# Nanobody interface variants against a DUF4258 protein

The target is a DUF4258 domain-containing protein from the DPANN group of archaea, and the sequence used may be one domain of it. The site spans several strands and a helix, mixing charged side chains with hydrophobic ones.

Target sequence: MKIRRIIIEELAQEKILGHGLEIVEVENGMLFGNPKFLNDRYGRYLAITHHNRYITVVFEYINLDAHVITAYKSSDWQIILYKRK

Starting nanobody (VHH): EVQLVESGGGLVRAGGSLRLSCAASLRYRLGGAYVSGWFRQDPGKEREFVAAIYNGNGETSYPDSVKGRFTISKDNARNAVYLQMNNLKPEDTAVYYCAVDKLDGDYSGEFDYWGQGTQVTVSS

This is the structural model for those sequences.
Amino acid sequence: MKIRRIIIEELAQEKILGHGLEIVEVENGMLFGNPKFLNDRYGRYLAITHHNRYITVVFEYINLDAHVITAYKSSDWQIILYKRK
Amino acid sequence: EVQLVESGGGLVRAGGSLRLSCAASLRYRLGGAYVSGWFRQDPGKEREFVAAIYNGNGETSYPDSVKGRFTISKDNARNAVYLQMNNLKPEDTAVYYCAVDKLDGDYSGEFDYWGQGTQVTVSS
């Protein structure tokens, strides 16, 4: 999946911060963390990635842009999937 | 509220097999879940991840401690999740919990609903 830019609007920023993450770690994880993408049924995607720690980013993919919905620290099952390659 | 009920636990000798089942209440459709999983816990310790199945593409996830011995599966028609446990070892002794995420959540990556647990005891 090719991502042109990461779009994180105010509602998503509030959720990310509420989960104890920094906005910049979400951006860097998506751009530089070699994310593993999981498809969803309804046009939403998960990106399992990392920036100092494993994080999972939920986003909609529209015209090569990732519109972030939320992000959180990855669970063990997600970290294992990431490493399985 | 979602109810999950585990069954199939019991006492088994090392090297044996058990199949755990997790039945979800009719209010919760497992076909709509993003992830279903199994965890286990010894008294006084944190819950340990055992297996997960991702609904989107059926990918499964296992820690090294059970990989190759345990298999998670899901049957949407029966609204149930299963854990086939083969070549059981004494260290597999624990209470096993099934867990699922919210159907209508934001993909929190956390398991939101948990069963009561079923005891598995593996004797030497």

All structures here are models, so every effect on binding is a prediction rather than a measurement. Numbering is sequential along each chain and follows no antibody scheme. Residues belong to the nanobody unless marked as the target's. Each variant is made from and compared with the current lead, initially the starting design.

## CDR3 and its surroundings

The first variant has aspartate in place of Gly31, which grazes target Arg41, and lysine in place of Tyr107, which rests on target Leu46. Computed binding is essentially unchanged, and neither change is kept. The Asp31 backbone hydrogen-bonds to target Arg41, while Lys107 only brushes target Tyr72. The new bond may offset the losses, which include the salt bridge from Asp106 to target Arg44.

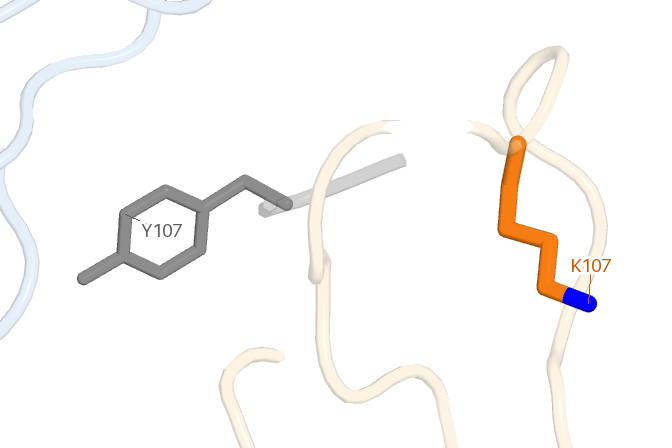
Lysine in place of Tyr107, with the old binder laid onto the new pose; old side chains are gray, new ones orange and target residues blue, though none is near enough to draw here. These views use one predicted model apiece and draw its polar contacts as dashes; only those that persist from model to model count as bonds in the text.

The next variant has glutamine in place of Asp101, which lacks a stable target contact, and tyrosine in place of Phe111, which lies against target Trp77. It is a better predicted binder and becomes the current lead. The pose shifts: Gln101 hydrogen-bonds to target Trp77 and Leu103 settles against that ring, while Tyr111 hardly reaches it. Tyr54 loses its packing against target Leu46 and Trp77. A neutral amide may suit this hydrophobic patch better than a carboxylate, but the two changes cannot be separated.

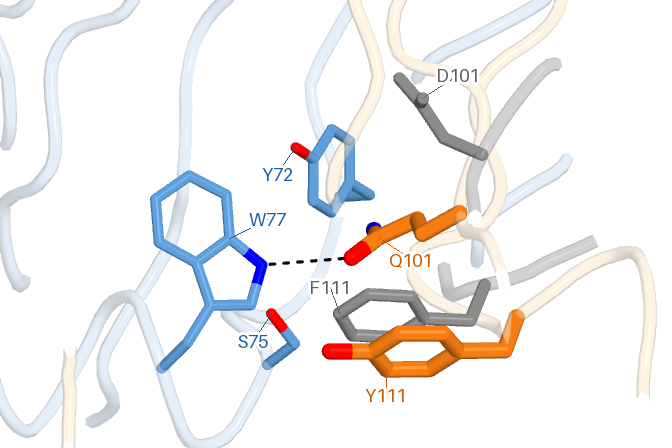
Glutamine in place of Asp101 and tyrosine in place of Phe111, with target Tyr72, Ser75 and Trp77.

Phenylalanine in place of Leu103 alters that new neighbor of target Trp77. Computed binding goes up, and the change is carried forward. Phe103 lies against target Arg41 and Tyr42, where a flat ring probably fits the guanidinium and phenol groups well. Tyr34 and Tyr54 gain hydrogen bonds to target Asp40, while Gln101 loses its bond to target Trp77.

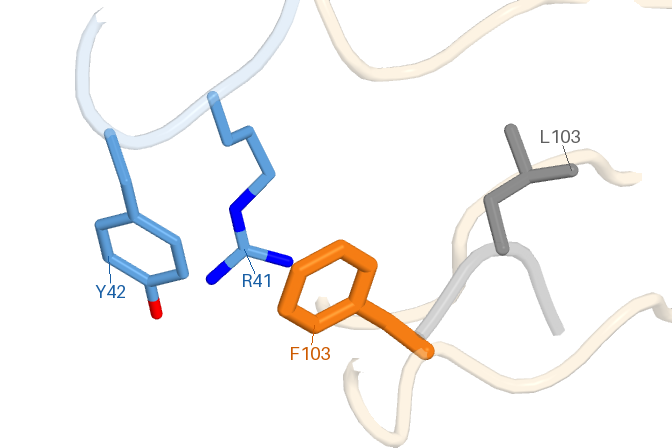
Phenylalanine in place of Leu103, with target Arg41 and Tyr42 and the old binder laid onto the new pose.

## CDR2 and the neighboring loops

Isoleucine in place of Gly56 and leucine in place of Lys102 alter two residues without lasting target contacts. The pair is predicted to impair binding severely and is dropped. No reliable pose emerges, so contacts cannot show which change is responsible.

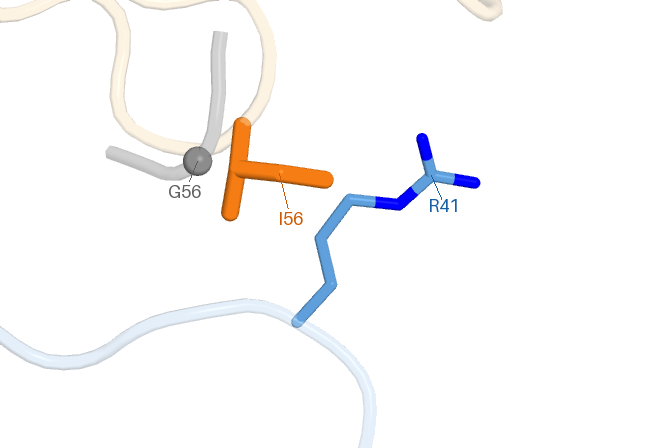
Isoleucine in place of Gly56, laid onto the earlier design's pose, with target Arg41.

Aspartate in place of Glu110 shortens a CDR3 side chain that has no consistent partner on the target. Computed binding goes down sharply, and Glu110 stays. The complex cannot be modeled with confidence. Since the charge is preserved, an effect on loop shape is one possible cause.

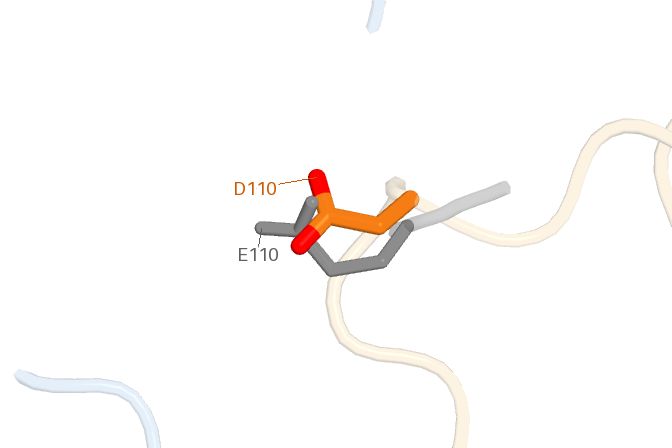
Aspartate in place of Glu110, with no target residue near enough to draw.

Tyrosine in place of Gly32 is next combined with isoleucine in place of Gly56; neither glycine holds a target contact. This variant is a far better predicted binder and becomes the current lead. Ile56 sits against target Asp40 and Arg41, whereas Tyr32 finds no regular partner. Lys67 also comes near the like-charged target Arg84. Added packing may help, as may stiffer loops once the glycines are gone, but neither change is tested alone. The result does cast suspicion on Leu102 in the earlier pairing with Ile56.

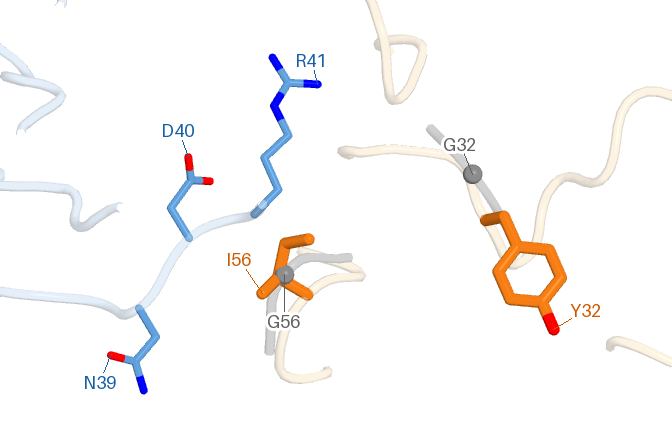
Isoleucine in place of Gly56 and tyrosine in place of Gly32, with target Asn39, Asp40 and Arg41.

Histidine in place of Tyr54 replaces a ring that now lies against target Leu38, Leu46 and Trp77 and hydrogen-bonds to target Asp40 and the backbone of target Asn39. The variant is far inferior by the score and is set aside. His54 retains only the contacts with target Asp40 and Trp77. Asn57 picks up the backbone bond, but Asp104 and Gly105 lose their bonds to target Tyr42 and Arg41, respectively. The smaller, more polar ring probably cannot cover the leucines as tyrosine does.

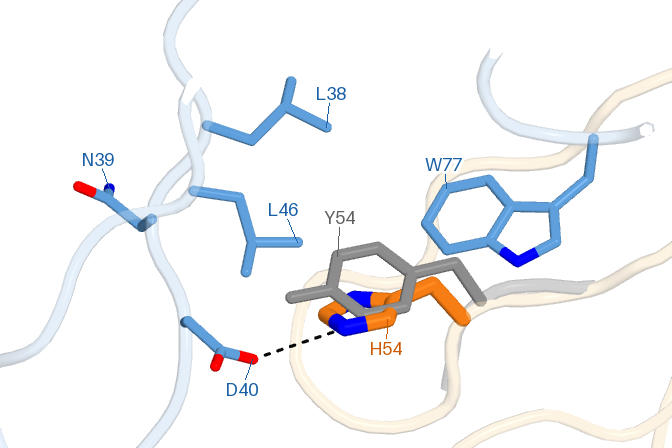
Histidine in place of Tyr54, with target Leu38, Asn39, Asp40, Leu46 and Trp77.

## CDR3 beside target His19 and Tyr72

Threonine in place of Ser108 adds a methyl group to a residue that lightly touches target His19 and Tyr72. The change is expected to hurt greatly and is not kept. The pose becomes uncertain; a branched side chain may be hard to accommodate in this stretch of loop.

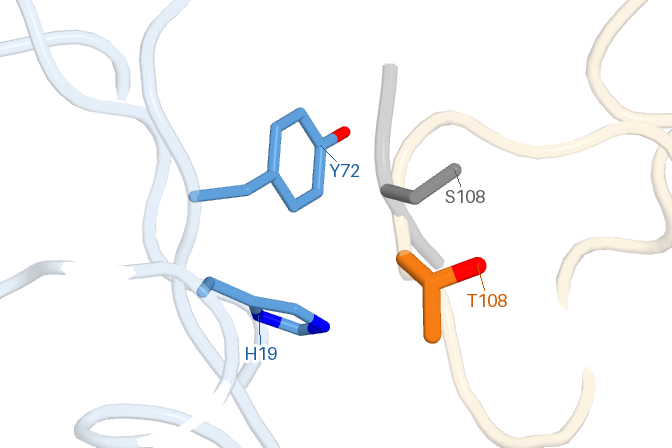
Threonine in place of Ser108, with target His19 and Tyr72.

Another variant has isoleucine in place of Tyr107. In the current lead, this tyrosine nestles among target Asp40, Arg41, Val58, Thr70 and Tyr72, hydrogen-bonding to the first two and, through its backbone, to target His19. Computed binding goes down steeply, so tyrosine remains. No dependable pose is found, plausibly because isoleucine lacks both ring and hydroxyl. Lysine may have been tolerated here earlier because Tyr107 is much less engaged in the starting pose.

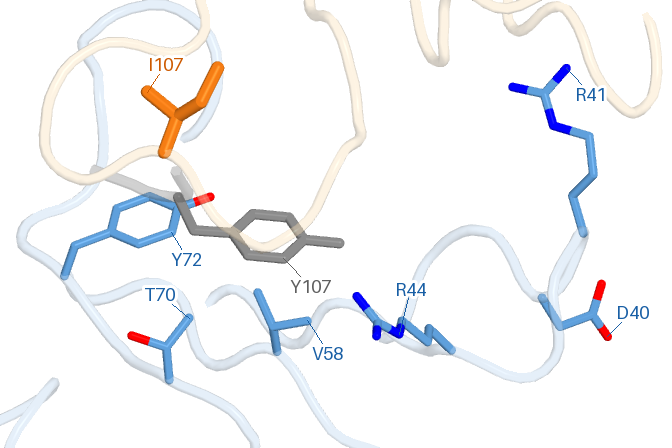
Isoleucine in place of Tyr107, with target Asp40, Arg41, Arg44, Val58, Thr70 and Tyr72.

## CDR1 beside target Trp77

Alanine in place of Val35, which leans on target Trp77, is paired with leucine in place of Lys102, which now skims target Arg41. The result is a much poorer predicted binder and is discarded. Its placement on the target is unresolved. Alanine may leave the tryptophan less covered, although Leu102 is also shared with an earlier large loss.

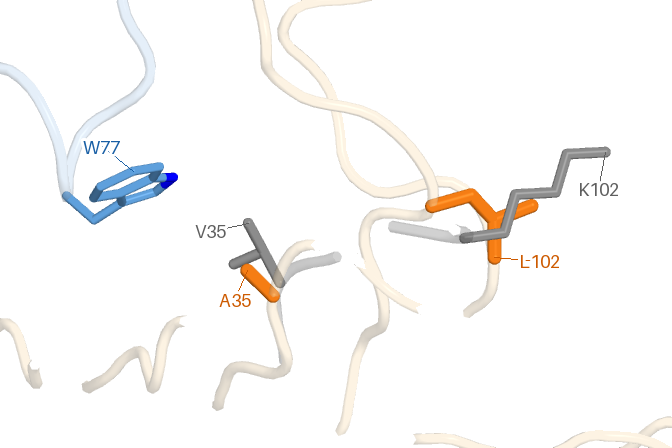
Leucine in place of Lys102 and alanine in place of Val35, laid onto the earlier design's pose, with target Trp77.

Serine in place of Leu30, which has no persistent target contact, then accompanies alanine in place of Val35 beside target Trp77. The combination is predicted to impair binding greatly, and the current lead stands. With no trustworthy pose, lost packing cannot be distinguished from a disturbed CDR1.

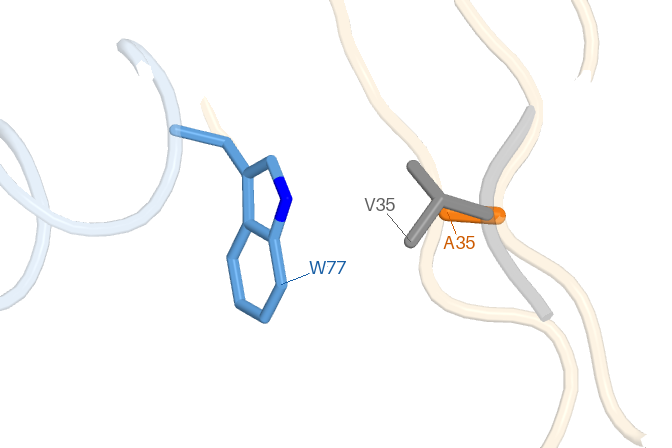
Alanine in place of Val35, laid onto the earlier design's pose, with target Trp77.

Alanine in place of Val35 is also tried with aspartate in place of Glu110; of the old residues, only the valine steadily touches the target. Computed binding goes far down, and neither change is retained. The binding mode is unclear. Asp110 alone causes a large loss, so this variant says little about position 35.

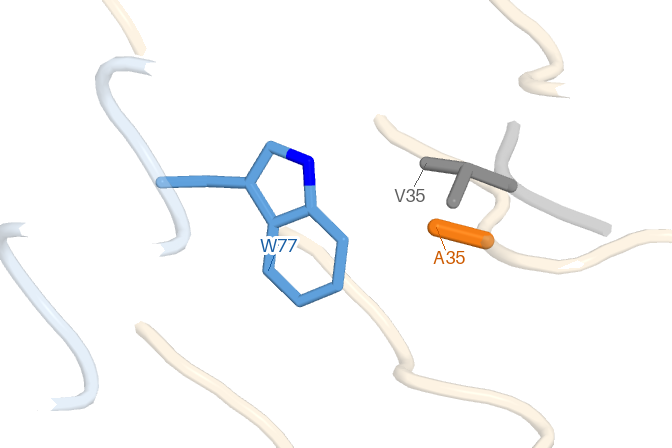
Alanine in place of Val35, with target Trp77.

## Around target Arg41 and the Trp77 helix

Serine in place of Ala33, which has no stable target partner, comes with aspartate in place of Gly105, whose backbone hydrogen-bonds to target Arg41. The variant is inferior by the score and is not adopted. Asp105 forms salt bridges with target Arg41 and Arg44. However, target Arg41 loses its packing with Tyr34 and its bond to the Phe103 backbone, and target Tyr42 loses its bond to Asp104. The new charge pairs apparently do not make up for these losses.

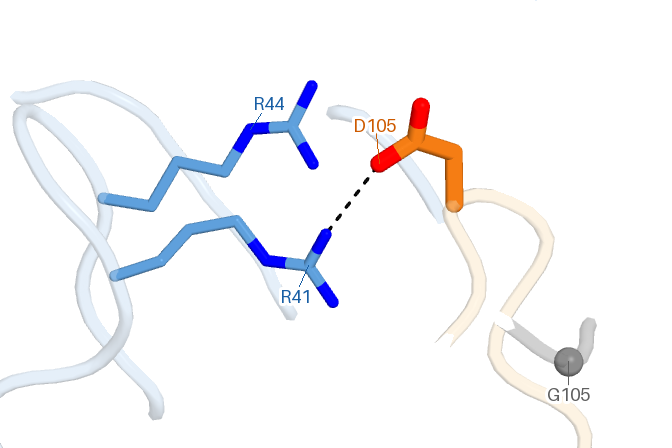
Aspartate in place of Gly105, with target Arg41 and Arg44 and the old binder laid onto the new pose.

Leucine in place of Phe103 and proline in place of Gly105 alter two residues whose backbones bond to target Arg41; the phenylalanine also covers target Arg41 and Tyr42. Together they are expected to hurt badly, and both are rejected. No convincing pose results. Leucine reverses an earlier gain, and proline restricts the backbone and removes its amide hydrogen, so either could contribute.

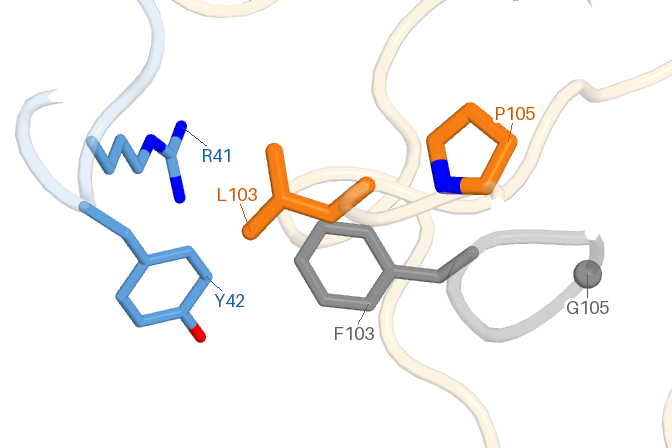
Leucine in place of Phe103 and proline in place of Gly105, with target Arg41 and Tyr42.

Serine in place of Ala33 is then tested alone, at a position with no regular target contact. This is a far poorer predicted binder, and alanine stays. The pose is uncertain, and contacts do not explain the loss. The milder drop when Asp105 is also present suggests that the aspartate may partly compensate for Ser33.

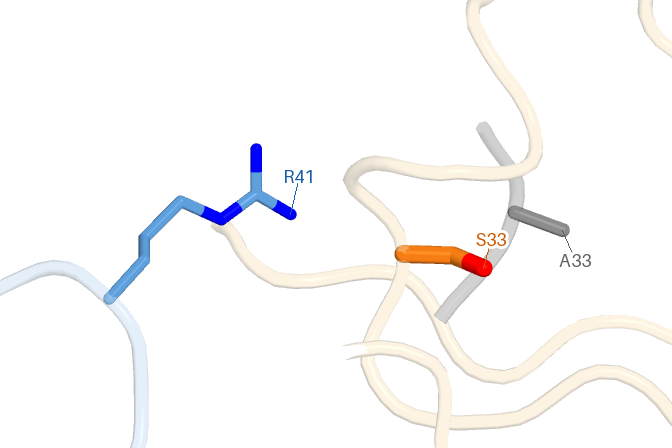
Serine in place of Ala33, with target Arg41.

Isoleucine in place of Ser61 is combined with threonine in place of Ser108. Ser61 rests on target Trp77 and hydrogen-bonds to its backbone, while Ser108 grazes target His19 and Tyr72. Computed binding goes down heavily, leaving the current lead unchanged. The nanobody cannot be placed reliably. Isoleucine lacks serine's hydroxyl, but Thr108 alone suffices for a large loss.

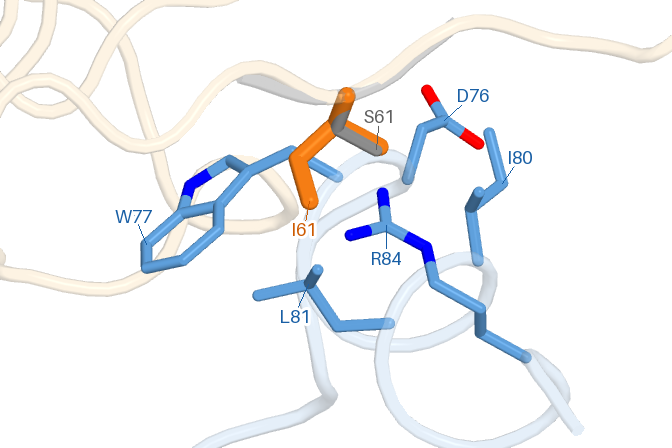
Isoleucine in place of Ser61, laid onto the earlier design's pose, with target Asp76, Trp77, Ile80, Leu81 and Arg84.

## The whole interface

The best design carries Tyr32, Ile56, Gln101, Phe103 and Tyr111. It is a far better predicted binder than the start, with a confidently modeled interface.

Final sequence: EVQLVESGGGLVRAGGSLRLSCAASLRYRLGYAYVSGWFRQDPGKEREFVAAIYNINGETSYPDSVKGRFTISKDNARNAVYLQMNNLKPEDTAVYYCAVQKFDGDYSGEYDYWGQGTQVTVSS

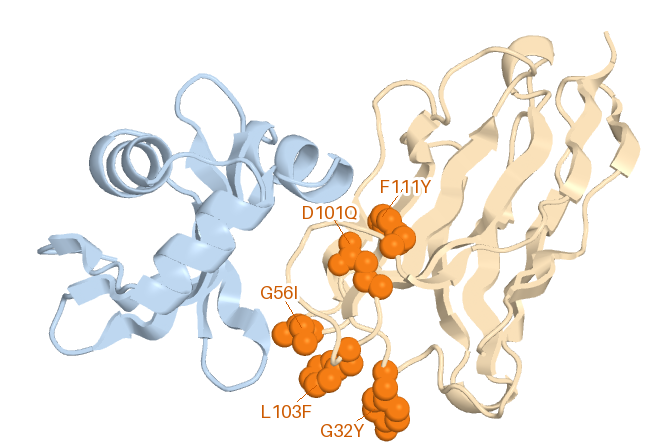
The final complex, with the target pale blue, the nanobody pale orange and side chains that differ from the start as orange spheres.

The predictions favor aromatic side chains around target Asp40, Arg41 and Tyr42. Single changes support phenylalanine at 103 and tyrosines at 54 and 107, which combine hydrophobic packing with hydrogen bonds. Tyr34 and Ile56 add packing in this region, and Asp104 and the Gly105 backbone add polar contacts.

On the helix, the models favor hydrophobic cover for target Trp77 from Val35, Phe49, Ala52 and Tyr54, with the small, polar Ser61 bonding to its backbone. Nearby, the acidic Glu59 pairs with target Arg84. Apart from Tyr54, these roles rest on modeled contacts rather than isolated changes.

The predictions disfavor histidine at 54 and isoleucine at 107, and every tested combination containing Ala35, Leu102 or Pro105. They also favor leaving Ala33, Ser108 and Glu110 intact: these residues touch the target little, yet even conservative replacements sharply lower computed binding.